Shaping a nanobody for a helical patch on a UPF0302 protein

A tryptophan, with its broad aromatic ring, is the landmark of this helical site on the UPF0302 protein EV207_102120 from Bacillales. The binder is a 126-residue nanobody with three binding loops, CDR1 to CDR3. Every structure and every effect on binding here is computed, not measured.

Target sequence: MEQIISVNEKRDFLKWFLNRFHLKSRECVWLLNYCISDDHLLSLFRFVDNIHGCTRSMVISEKSVSDKAFEYHKRHVTTDDPEKAFHDIRLNQEEPIFVQVNFSSPYRTPEYVGVLEDNPFCHKTVHDRFGEEADKIILKAEEKYLRETLNKEIDKALDEGDKETFEKLTNKLKMLNILD

Starting nanobody: QVQLVESGGGLVQAGGSLRLSCAVSGRSFSDYAMGWFRQAPGKEREFVAGINLFGDKTYVADSAKGRFTISRDNAKNSVYLQMDSLKPEDTALYYCAALLGFGSTIRTGDSPYDYWGQGTQVTVSS

Numbering runs sequentially along each chain, not by an antibody scheme. Mutations are always in the binder, and each mutant is built on and compared with the best design so far. The starting design has no reliably modelled position on the target.

Q: If D56V in CDR2 and F102Y in CDR3 are the only differences, does predicted binding stay the same?

A: No, it decreases. One mutation removes a charge and the other adds a hydroxyl, but neither design docks convincingly, so contacts cannot explain the drop.

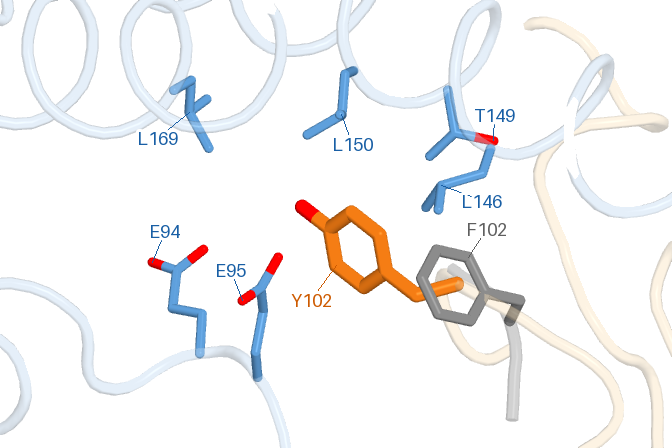
F102Y near target Glu94, Glu95 and Leu146, with the old side chain gray, the new one orange and target residues blue. Dashes in these pictures mark polar contacts in a single prediction; the discussion ignores those that don't recur across predictions.

Q: Is L100E in CDR3 bad news for predicted binding?

A: Yes, it is. An acid replaces a hydrophobic side chain, and the binder still finds no definite placement.

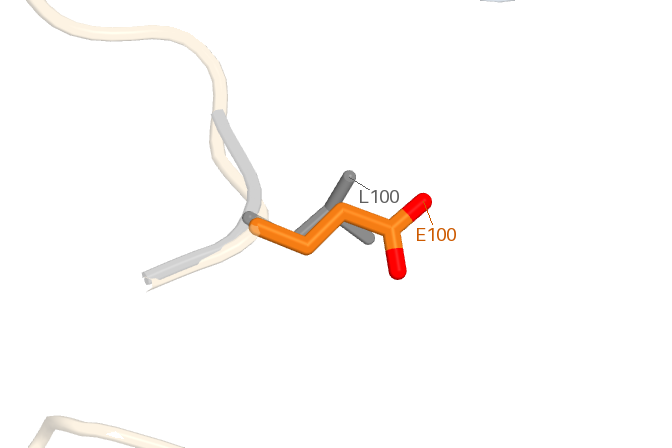
L100E, with no target residue close enough to draw.

Q: How do R107K and D114L in CDR3 affect modelled recognition of the target?

A: Recognition suffers. The pair keeps a positive charge and removes a negative one, but docking remains uncertain and neither can be blamed individually.

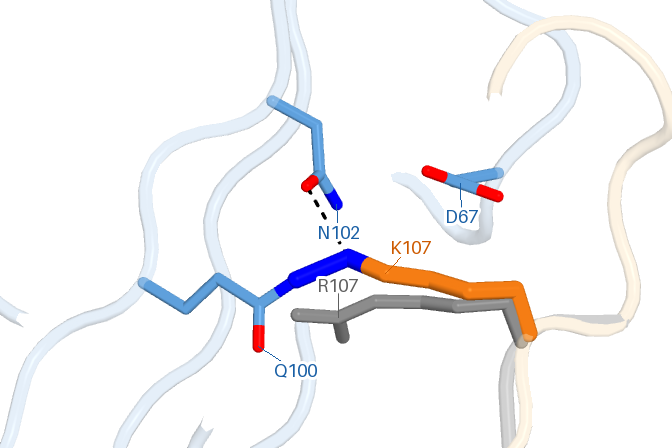
R107K near target Asp67, Gln100 and Asn102.

Q: With G103L in CDR3, is predicted binding stronger or weaker?

A: Much stronger, and this becomes the best design so far. The binder now takes a definite position. Leu103 rests against target Glu27, Trp30 and Glu83, and its backbone hydrogen-bonds to Glu83. Leucine probably supplies what glycine cannot: a nonpolar surface to cover the tryptophan ring and the glutamates' carbon stems.

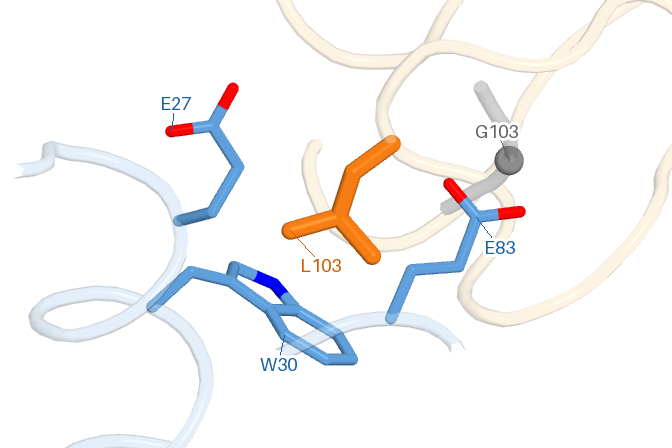
G103L with target Glu27, Trp30 and Glu83.

Q: Is the CDR3 mutant with L103E and G109S expected to outperform the best design so far?

A: No, it falls far short and no longer docks reliably. Gly109 has no lasting target contact, whereas Leu103 lies between two target glutamates. Charge repulsion there is a plausible cause, though the mutations are not separated.

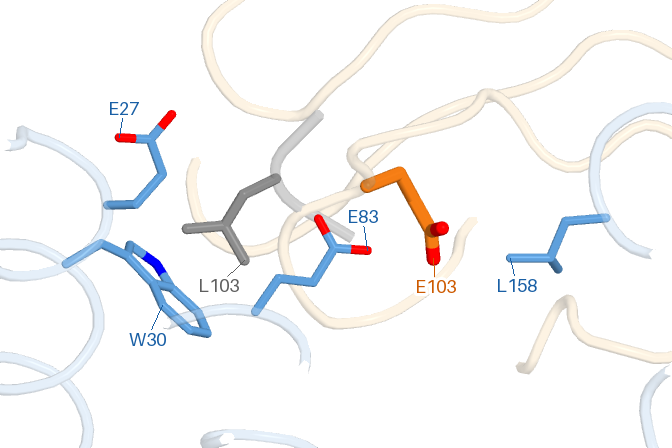
L103E with target Glu27, Trp30, Glu83 and Leu158.

Q: Does predicted binding hold steady with D31E in CDR1 and S104A in CDR3?

A: No, it drops sharply, and the placement becomes uncertain. Binder Asp31 touches and hydrogen-bonds to target Trp30, while Ser104 bonds to target Glu83 through both backbone and hydroxyl. Lengthening the acid or deleting the hydroxyl could each break a bond.

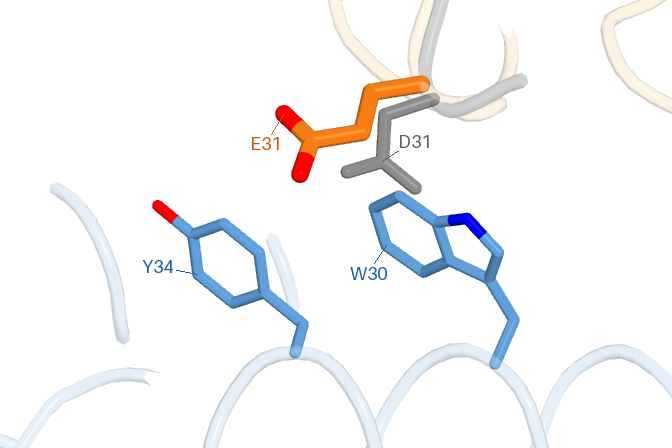
D31E with target Trp30 and Tyr34.

Q: Are F54G in CDR2 and G101I in CDR3 bad news for modelled binding?

A: Yes, very bad, with no dependable docking left. F54G removes a ring lying against target Arg26 and Glu27. G101I adds bulk where the backbone hydrogen-bonds to target His87. Either may be responsible.

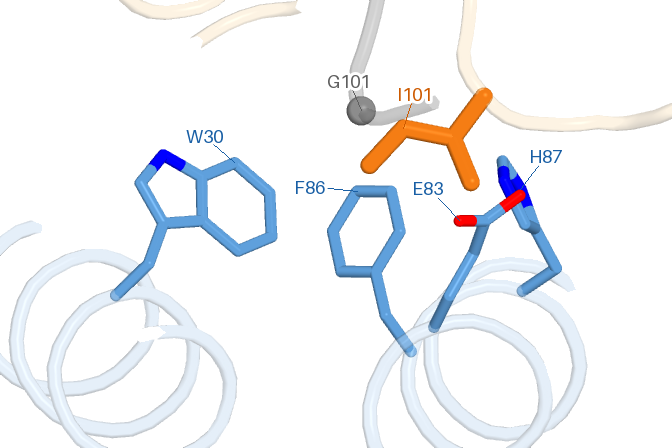
G101I with target Trp30, Glu83, Phe86 and His87.

Q: What does L103N do to predicted recognition?

A: Recognition suffers. The binder shifts, and Asn103 hydrogen-bonds to target His87 instead of making leucine's contacts. Binder Phe102 moves from His87 onto target Glu27, Trp30 and Pro82, while Gly101 loses its bond to His87 and Thr105 its bond to Glu83. Another nonpolar group taking over suggests that this patch prefers hydrophobic cover.

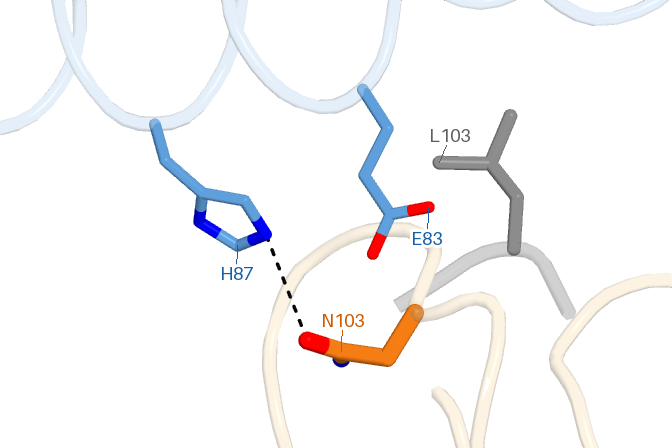
L103N with target Glu83 and His87.

Q: Stronger or weaker: which describes the L103K mutant's computed binding?

A: Much weaker, with no settled position. A positive charge might seem suited to target Glu27 and Glu83, yet lysine, like asparagine and glutamate, cannot replace leucine. Nonpolar packing apparently matters more here than charge.

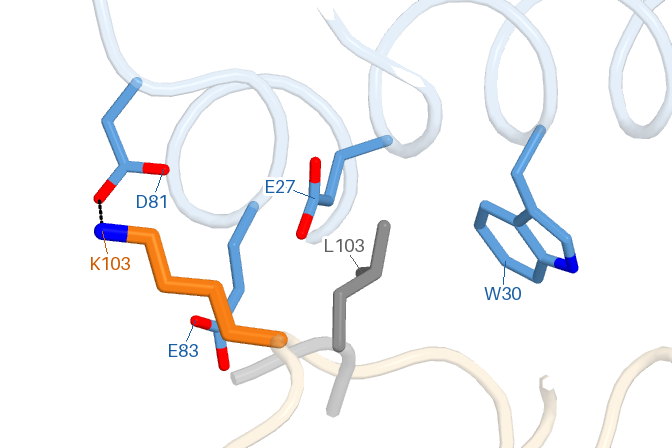
L103K with target Glu27, Trp30, Asp81 and Glu83.

Q: Do G101M and F102H in CDR3 beat the best design so far in predicted binding?

A: No, they do far worse, and docking becomes unreliable. Both original residues meet target His87, Gly101 through its backbone and Phe102 through packing. Crowding at 101 would fit this and the G101I mutant, but neither isolates it.

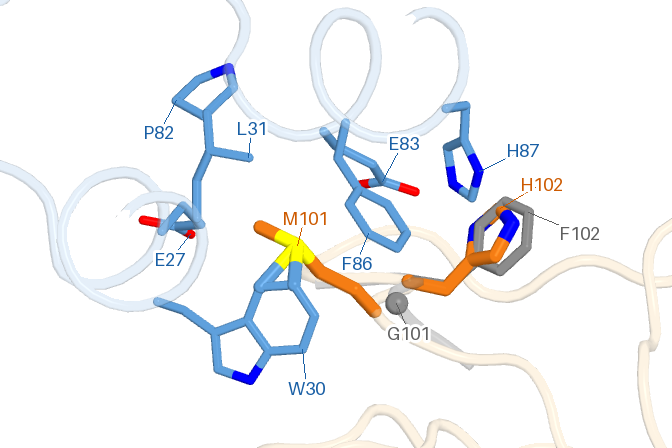
G101M and F102H with target residues including Trp30, Glu83, Phe86 and His87.

Q: With T105L in CDR3 as the only difference, is predicted binding unchanged?

A: No, it decreases. Thr105 hydrogen-bonds to target Glu83, which leucine only grazes. A bulky nonpolar group probably fits poorly beside this carboxylate.

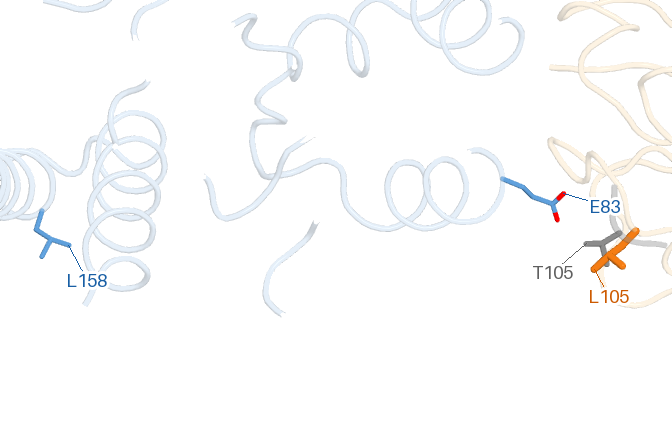
T105L with target Glu83 and Leu158.

Q: Is S111W in CDR3 bad news for predicted binding?

A: No, it is very good news, and the mutation joins G103L in the best design so far. Neither serine nor tryptophan keeps a consistent target contact here, although binder Asp31 gains one with target Tyr34. The contacts do not explain so large a gain.

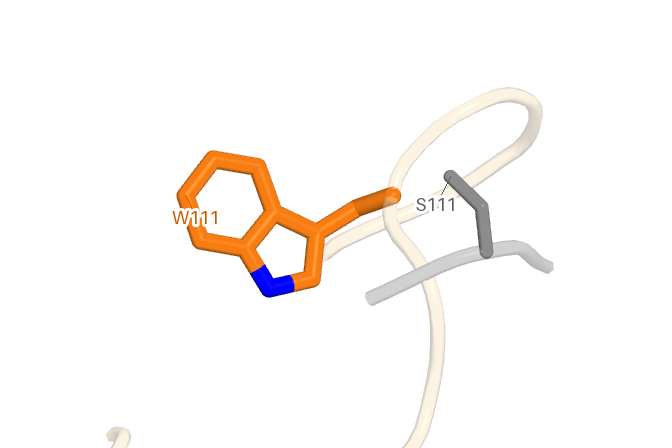
S111W, with no target residue close enough to draw.

Q: How does L53I in CDR2 affect modelled recognition?

A: It looks essentially the same, and Leu53 stays. Both isomers lie against target Trp30. Binder Asp31 loses its hydrogen bond to that ring, perhaps offset by new bonds from binder Arg27 to target Tyr34 and from binder Ser30's backbone to target Trp30.

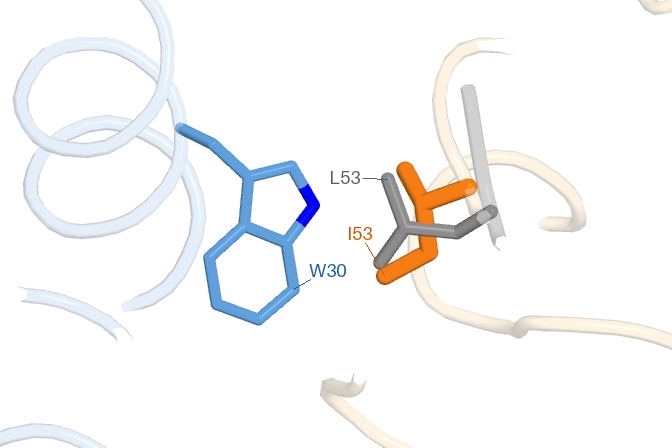
L53I with target Trp30.

Q: Does F54W make predicted binding stronger or weaker?

A: Weaker. The larger ring still meets target Arg26 and Glu27, but binder Asp31 loses touch with target Tyr34. The extra bulk may nudge the neighbouring loop.

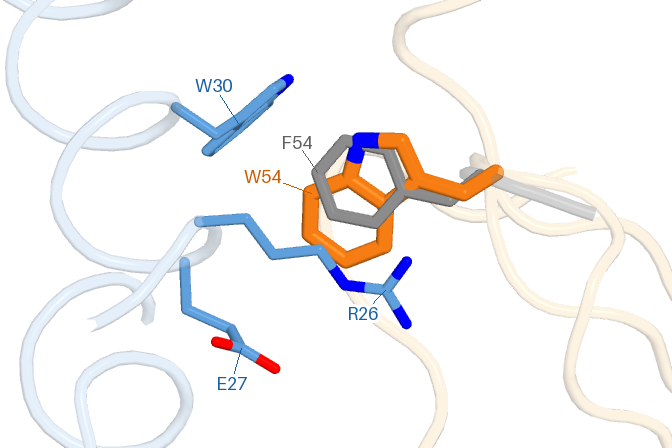
F54W with target Arg26, Glu27 and Trp30.

Q: Is the F54Q mutant predicted to outperform the best design so far?

A: No, it underperforms badly and loses its defined placement. Flexible, polar glutamine presumably cannot match a flat ring against target Arg26 and Glu27. With F54W, this suggests that both aromatic character and size matter.

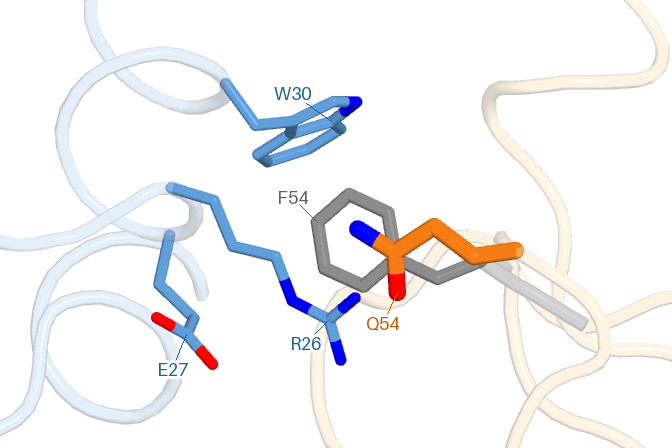
F54Q with target Arg26, Glu27 and Trp30.

Q: If F102G and T105G in CDR3 are the only differences, does predicted binding stay the same?

A: No, it increases, and both are kept. Position 102 gives up packing against target His87 and only brushes Glu83, while binder Gly101 loses its His87 bond. Gly105 lacks threonine's side-chain bond to Glu83 but retains a backbone one. Meanwhile, binder Phe54 reaches target Trp30, Ser104 gains a bond to Glu83, and Trp111 meets target Lys84. The trimmed loop may settle more snugly, though neither glycine can be credited alone.

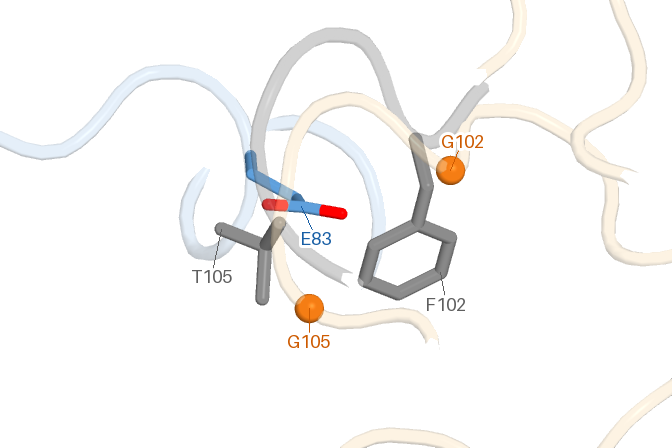
T105G and F102G with target Glu83.

The best design overall carries F102G, G103L, T105G and S111W. Its interface is confidently modelled, and its predicted binding far exceeds the starting design's.

Final nanobody: QVQLVESGGGLVQAGGSLRLSCAVSGRSFSDYAMGWFRQAPGKEREFVAGINLFGDKTYVADSAKGRFTISRDNAKNSVYLQMDSLKPEDTALYYCAALLGGLSGIRTGDWPYDYWGQGTQVTVSS

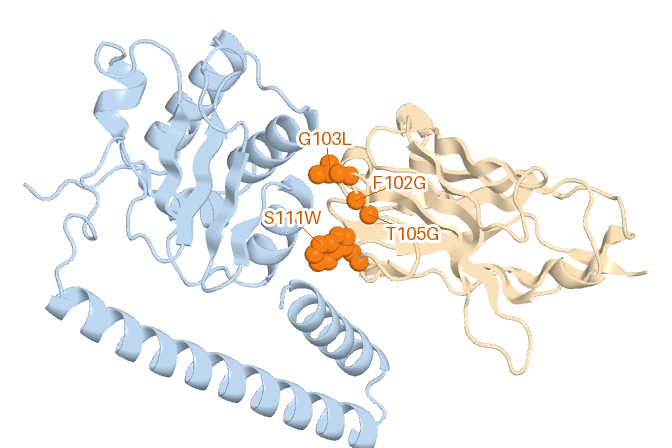
The final complex, target pale blue and binder pale orange, with side chains that differ from the start as orange spheres.

The predictions favor hydrophobic cover for target Trp30, supplied by leucine at binder position 103, leucine or isoleucine at 53, and phenylalanine at 54, with Asp31 adding a hydrogen bond. Target Glu83 takes hydrogen bonds from the backbone of binder residues 103 to 105 and from Ser104's hydroxyl, and paired glycines at 102 and 105 suit this loop. Tryptophan is favored at 111, where it finally lies against target Glu83, Lys84 and His87.

Binder Leu100 packs against target Tyr34, Phe86 and Arg90, and binder Asp56 and Asp114 form salt bridges with target Arg26 and Arg90 respectively, though none of the three is tested in the docked design. The predictions disfavor polar or charged side chains at 103, a larger ring or a polar substitute at 54, leucine at 105 and, less certainly, bulk at 101.